The target is a helix-turn-helix domain protein from Intrasporangiaceae: MESDSLVSPEALRHARVRVGLTQHELARLIGVAGGERVSRWERGASAPRPEVLHRIAAAVDIPVDELLVPAQGGPDLRRLRVLAGLSARQVAEQAHLSLPTYARWEAGRIDRIPPTAAIEGLAAALSVSVDDTTAALSVARRGSA

The starting design is a 71-residue minibinder: STEELRELVERMAEFYERRKREYERRAKEPGGERAKIQKRQLEKNIKFLLEANPRVKEMFLKILEERRRAQ

Structure prediction before any mutation:
């Protein structure tokens, strides 16, 4: 189930309520099918894709990271990707990596130091520095917190 | 309905204008550089949101035009 994402259901609900939107109204503004999808997100039954999360953040005027669970020890690759608004496939494509390779690295399964070119490609795709990318690769072993 | 969508977009436009005015006010206060950044981000975010939903965008622009003519 894809509901175990970094997105905080409580933060999402609070942000929506603060601006006075119903679940249906938020769905209409961000261009998704209906309020039931928002309801599922707010119950933690599923999570919005990164692009949709950014639309939500825009609609309620808060930084995207305030819709995420707090990070412990700095962002991992998954968090950087969500903050960039990209799917795993999009990051892999932009970094010139296979999706399985990227997915392994995101999960913390890194047998060898990735090549410099791969780290540079990830940094460009994620719009962060090489140093931040390297740090996120180190954090990825801590799992999805 | 179209009328429900218009009312929703009017509320969104009012929310946007209130946040913009708040950031403009805070930008003039000591330590206001963060508010200047927040205002620019608000403008980018609204544009991003409207491009994702053309019907909302059309209604939003129409409402803004009507408000400019009324003021």
């Amino acid at each position: 189930m894809e509901s175990d994402s970094l997105v905080s259901p409580e933060a999402l609900r609070h942000a929506r309520v603060r601006v006075g939107l119903t679940q249906h109204e938020l769905a209409r503004l961000i261009g998704v099918a209906g309020g039931e999808r928002v309801s599922r997100w707010e119950r933690g039954a599923s999570a919005p894709r990164p692009e949709v999360l950014h639309r939500i953040a825009a609609a309620v005027d808060i930084p995207v990271d305030e819709l995420l669970v707090p990070a412990q020890g700095g962002p991992d690759l998954r968090r950087l990707r969500v903050l960039a608004g990209l799917s795993a496939r999009q990051v892999a494509e932009q970094a010139h990596l296979s999706l399985p390779t990227y997915a392994r690295w995101e999960a913390g399964r890194i047998d060898r130091i990735p090549p410099t070119a791969a780290i540079e490609g990830l940094a460009a795709a994620l719009s962060v520095s090489v140093d931040d990318t390297t740090a996120a690769l180190s954090v990825a072993r801590r799992g999805s917190a | 309905s179209t009328e429900e969508l218009r009312e929703l977009v009017e509320r969104m436009a009012e929310f946007y204008e209130r946040r913009k005015r708040e950031y403009e006010r805070r930008a003039k206060e000591p330590g206001g550089e963060r508010a200047k950044i927040q205002k620019r981000q608000l403008e980018k975010n609204i544009k991003f949101l409207l491009e994702a939903n053309p019907r909302v965008k059309e209604m939003f622009l129409k409402i803004l035009e009507e408000r400019r003519r009324a003021q």

The target site has a nonpolar patch formed by L29, I30, A58 and A59, with the charged residues E25, R28, R55 and D61 nearby. The binder meets it with its first two helices. All structures and outcomes described here are computed, and none comes from an assay. Each design modifies the baseline, the best sequence so far, and is compared with it.

The first design is E4A+L8R+L49M+N53E. Binder E4 grazes target R28, N53 hydrogen-bonds to that residue's backbone, L8 lies against target E25 and L29, and L49 against target I30, R55 and A59. Predicted binding is far weaker. No reliable pose emerges, so the loss cannot be traced to one contact.

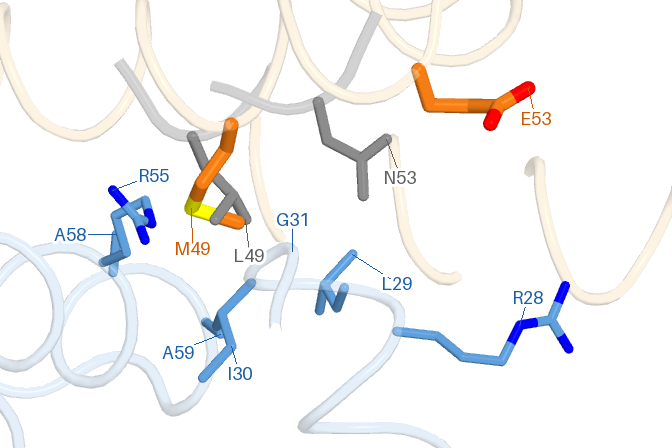
L49M and N53E are shown near target R28, I30 and R55, with old side chains gray, new ones orange and target residues blue. Each close-up shows one of several predicted models, with close polar atoms joined by dashes; the text counts only contacts that most of the models share.

A52D replaces a second-helix alanine resting on target R55. The substitution is expected to hurt. The aspartate forms a salt bridge with R55, but binder N53 loses its hydrogen bond to the target backbone. That loss, with the cost of stripping water from a carboxylate, may outweigh the pairing.

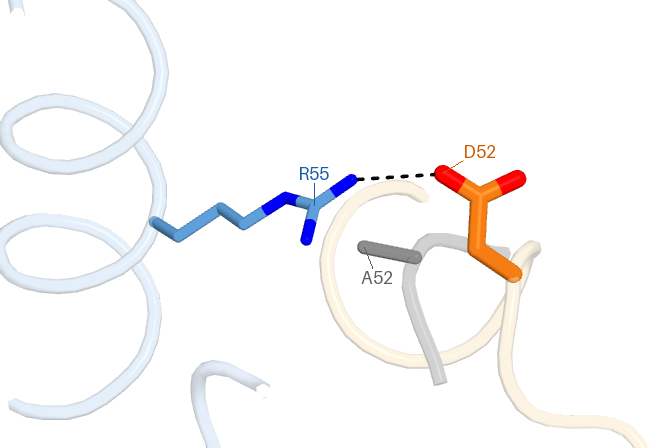
A52D is shown beside target R55.

S1H+E4I+F15Y+R19E alters two residues that graze target R28, along with F15, which covers target V19, V60 and D61, and R19, which forms a salt bridge with D61. The design is far inferior by the score and cannot be placed with confidence. Repulsion between the new glutamate and target D61 is one plausible cause.

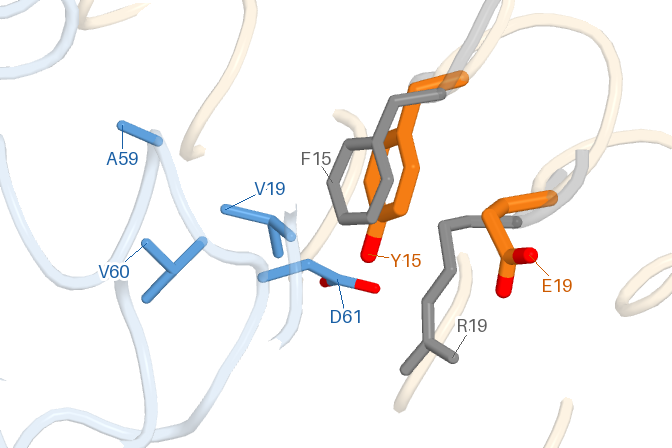
F15Y and R19E are overlaid on the earlier pose, near target V19 and D61.

L42E puts a charge on the second helix, where leucine touches target D61. Predicted binding is stronger, and this becomes the baseline. The glutamate has no steady target contact, so the benefit may be indirect. Binder M12 gains packing against target A58 and A59, while binder R11 moves its hydrogen bond from the backbone of target G20 to that of V19 and loses its salt bridge with target E25.

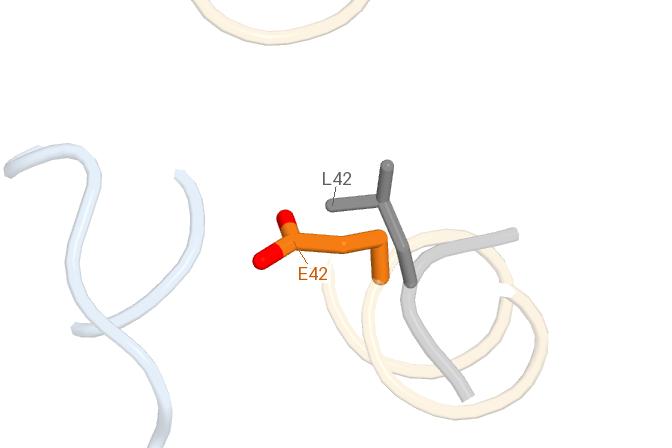
L42E is shown with the old binder overlaid on the new pose.

In L8F+R19Q+Y23W+K44A, the original L8 touches target E25, R19 engages target D61 and P63, Y23 grazes P63, and K44 hydrogen-bonds to the backbone of target A84. The set is predicted to weaken binding greatly, and its pose is uncertain. Removing the charge that pairs with D61 may contribute.

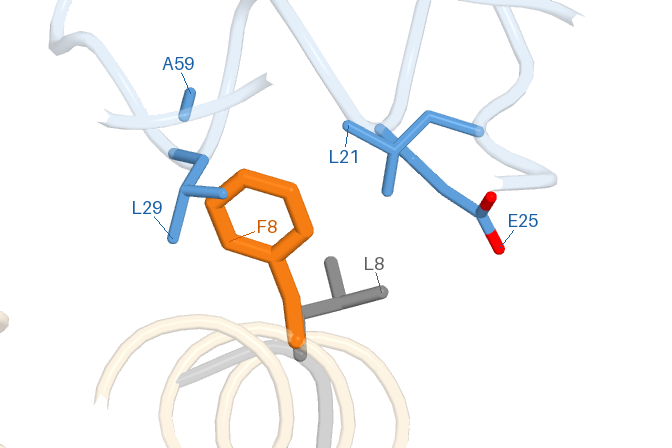
L8F is overlaid on the earlier pose, near target L21, E25 and L29.

S1E+E4W+L5I+R18E changes three residues lying by target R28, plus binder R18, which pairs with target D61. Predicted binding is much weaker. The binder shifts: W4 reaches target V19, L21, V60 and D61, while I5 and E18 make no lasting contact. Binder E1 pairs with target R28 but approaches the like-charged target E25. The new contacts apparently fail to compensate for the displaced first helix.

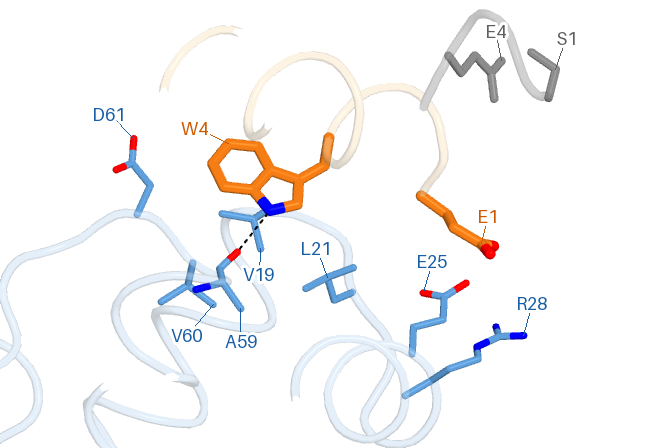
E4W and S1E are shown near target V19, E25, R28 and D61, with the old binder overlaid on the new pose.

L5F+V9I+R18Q+R19A replaces a leucine on target R28, a valine grazing target L29, and two arginines paired with target D61. It is expected to hurt severely and yields no dependable pose. Losing both salt bridges is a likely factor, though it is not isolated.

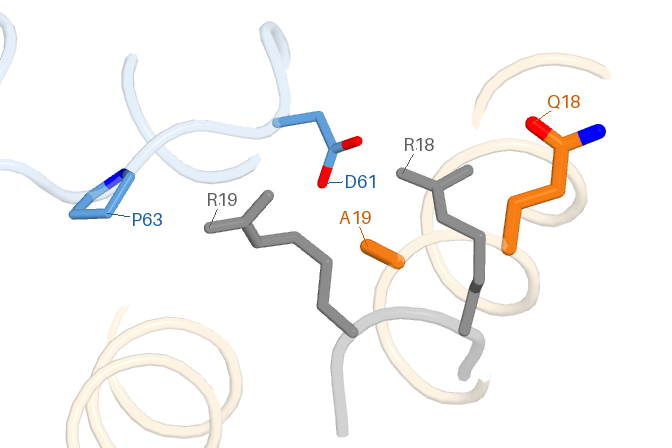
R19A and R18Q are shown with target D61 and P63.

R25E reverses a charge at a first-helix position with no stable target contact. Predicted binding is essentially unchanged, and the baseline stays. Binder E4 gains a salt bridge with target R28, but the new glutamate remains uninvolved, which probably explains the tolerance.

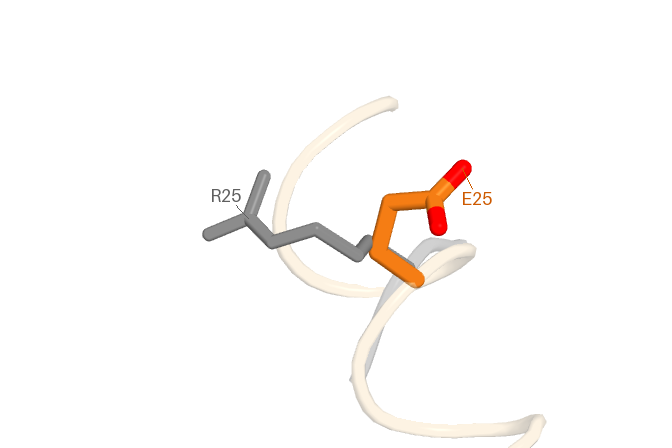
R25E is shown on the binder.

R18P+N45R+F48Y+L49G spans both helices. Binder R18 pairs with target D61, N45 hydrogen-bonds to target H54, F48 lies on target E51, H54 and G85, and L49 meets the nonpolar patch. The design is far inferior by the score, with no credible placement. Proline and glycine both tend to destabilize helices, and glycine also removes the leucine's packing, so several causes are possible.

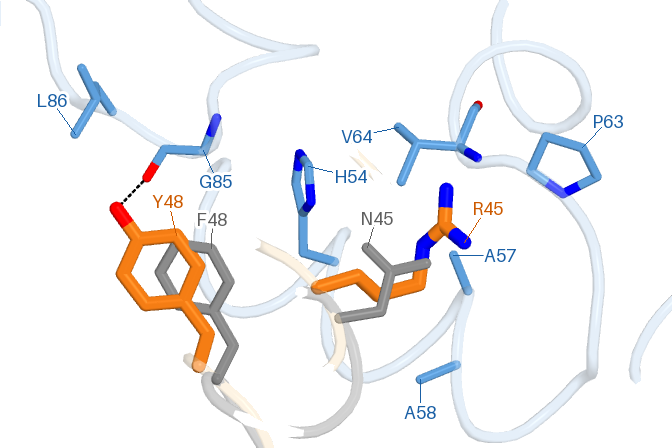
N45R and F48Y are shown near target H54, A58 and G85.

F15S removes the ring that covers target V19 and D61. It is predicted to weaken binding. Serine hydrogen-bonds to D61 but does not reach V19, and binder R18 loses its salt bridge. A small polar group seems a poor exchange for the packing of a larger side chain.

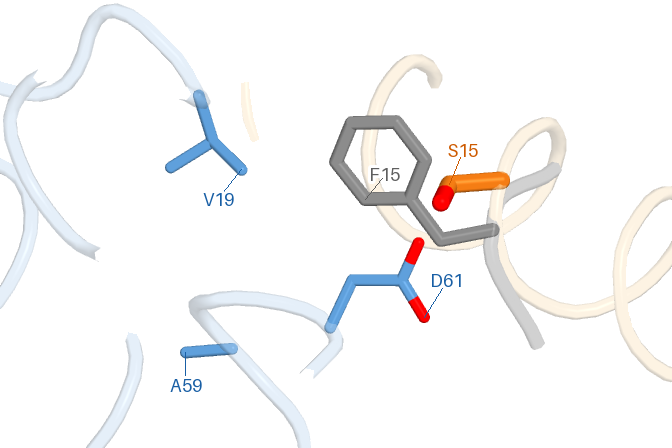
F15S is shown with target V19, A59 and D61.

L49K substitutes lysine for the leucine against target I30, R55 and A59. Predicted binding is far weaker, and the model finds no convincing pose. The likely reason is that a positive charge suits neither the nonpolar patch nor the neighboring arginine.

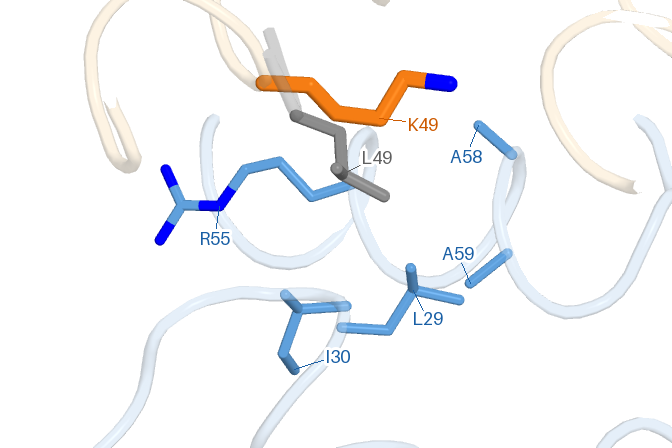
L49K is shown among target I30, R55 and A59.

In T2Y+K44E+F48Q+L49Y, the original T2 grazes target R28, K44 bonds to the backbone of target A84, and F48 and L49 cover the surface around target H54 and R55. The combination is expected to hurt greatly. Its pose is unresolved, but disturbed packing at binder positions 48 and 49 could be responsible.

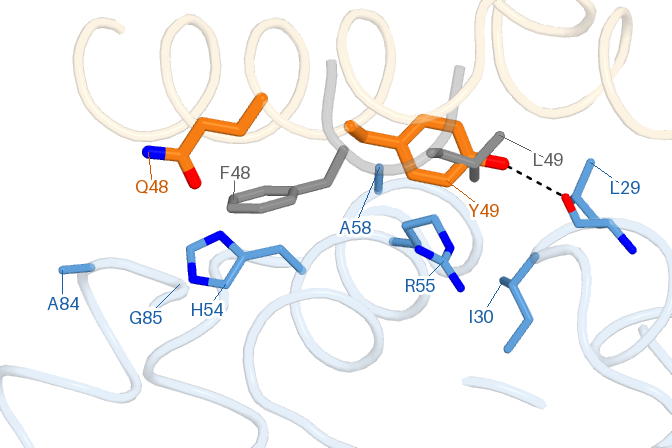
L49Y and F48Q are shown near target I30, H54 and R55.

F15R+E42L+N45S+A52S restores leucine at the noncontacting position 42 and replaces F15 on target V19 and D61, N45 on target H54 and A58, and A52 on target R55. The design is superior by the score and becomes the baseline. Binder R15 keeps the ring's packing partners and adds a hydrogen bond to the backbone of target A59. Both serines preserve their predecessors' contacts, and L42 only grazes target D61. Arginine's length and charge plausibly suit this acidic edge, but no substitution can be credited alone.

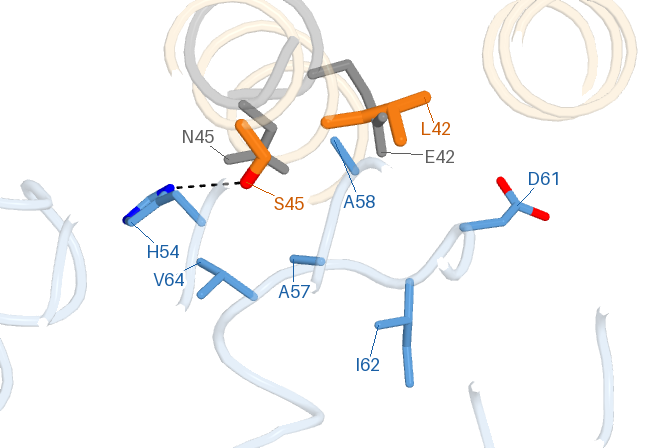
N45S and E42L are shown near target H54, A58 and D61.

R34Y replaces a second-helix arginine that forms salt bridges with target D65 and E66. Predicted binding is about the same, so the baseline is retained. Tyrosine only brushes E66, and binder Q41 loses a hydrogen bond to D65. These polar interactions may add little, perhaps because water competes for them.

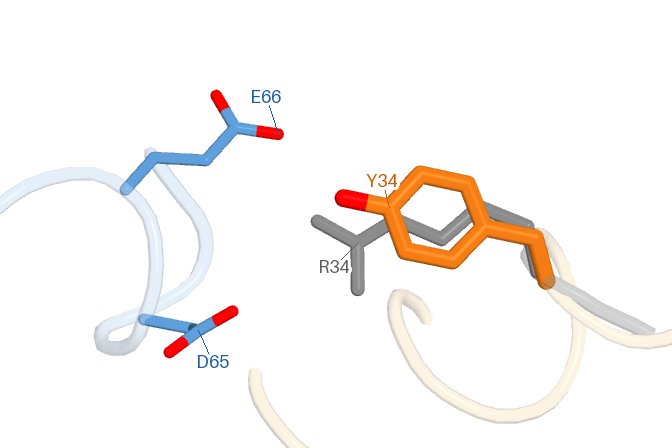
R34Y is shown beside target D65 and E66.

In L8A+V9I+Q38E+N53H, the original L8 rests on target E25, V9 grazes target L29, Q38 touches target P63 and hydrogen-bonds to target E66, and N53 has no steady partner. Predicted binding is weaker. Binder A8 loses contact, I9 and H53 touch only lightly, and E38 brings a negative charge near target E66. Lost packing and repulsion may both matter.

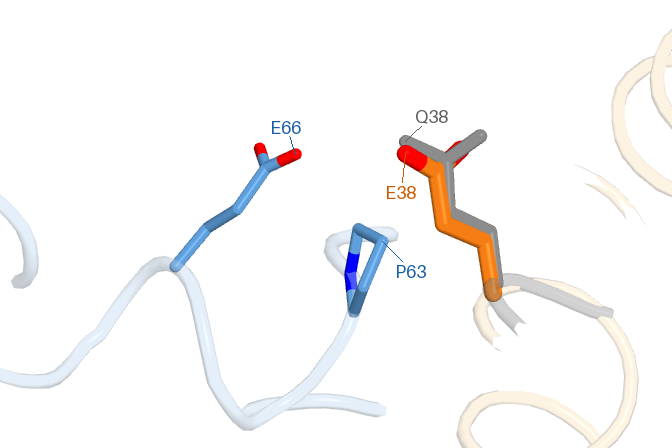
Q38E is shown with target P63 and E66.

E4D+L8K+M12G+L49W changes the glutamate paired with target R28, the leucine on target E25, and two residues covering the nonpolar patch. It is inferior by the score. Binder K8 pairs with target E25, and W49 spreads over the patch and bonds to the backbone of target L29. However, D4 loses the salt bridge and G12 makes no steady contact, which may outweigh those gains.

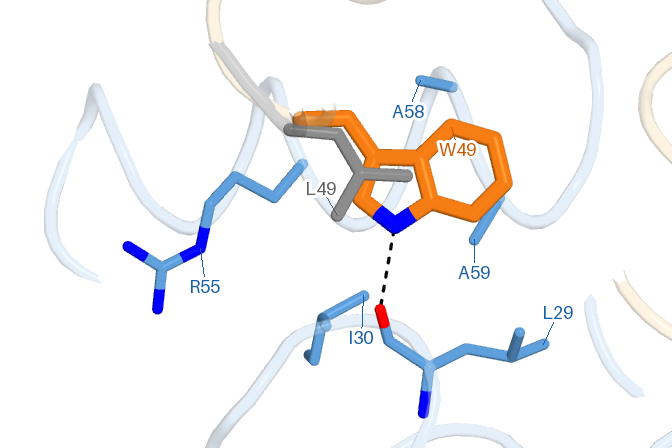
L49W is shown among target L29, R55, A58 and A59.

S45W enlarges the serine that touches target H54 and A58. It is predicted to weaken binding sharply. Tryptophan keeps the hydrogen bond to H54 and also reaches target P63 and V64, but binder M12, R15 and Y23 each lose a packing contact. Its bulk may unseat the first helix, so a richer local interface need not mean a better design.

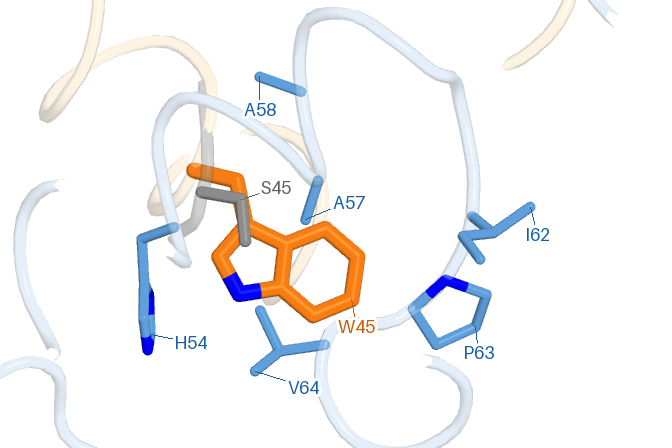
S45W is shown near target H54, A58, P63 and V64.

The best design overall carries F15R+N45S+A52S, the earlier L42E having been reversed. Its modelled interface is confident, and its predicted binding is far stronger than that of the start: STEELRELVERMAERYERRKREYERRAKEPGGERAKIQKRQLEKSIKFLLESNPRVKEMFLKILEERRRAQ

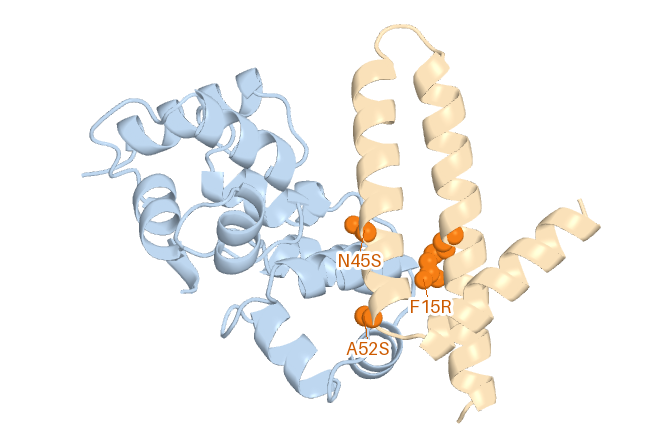
The final complex is shown with the target pale blue, the binder pale orange and the side chains that differ from the start as orange spheres.

The predictions favor a binder that covers target L29, I30, A58 and A59 with nonpolar side chains, here M12 and L49, while F48 lies against target H54. Near target D61 they favor a long side chain at binder position 15 and arginine at 19, and near target H54 a compact hydrogen-bonding residue at 45. Binder E4, L5 and L8 complete the interface at target R28 and E25. The evidence is most direct for positions 15, 45 and 49, since the others change only in combination. The substitutions to avoid are lysine at 49, tryptophan at 45, serine at 15 and aspartate at 52. The last three all gain a contact, yet each loses others and is predicted to weaken binding.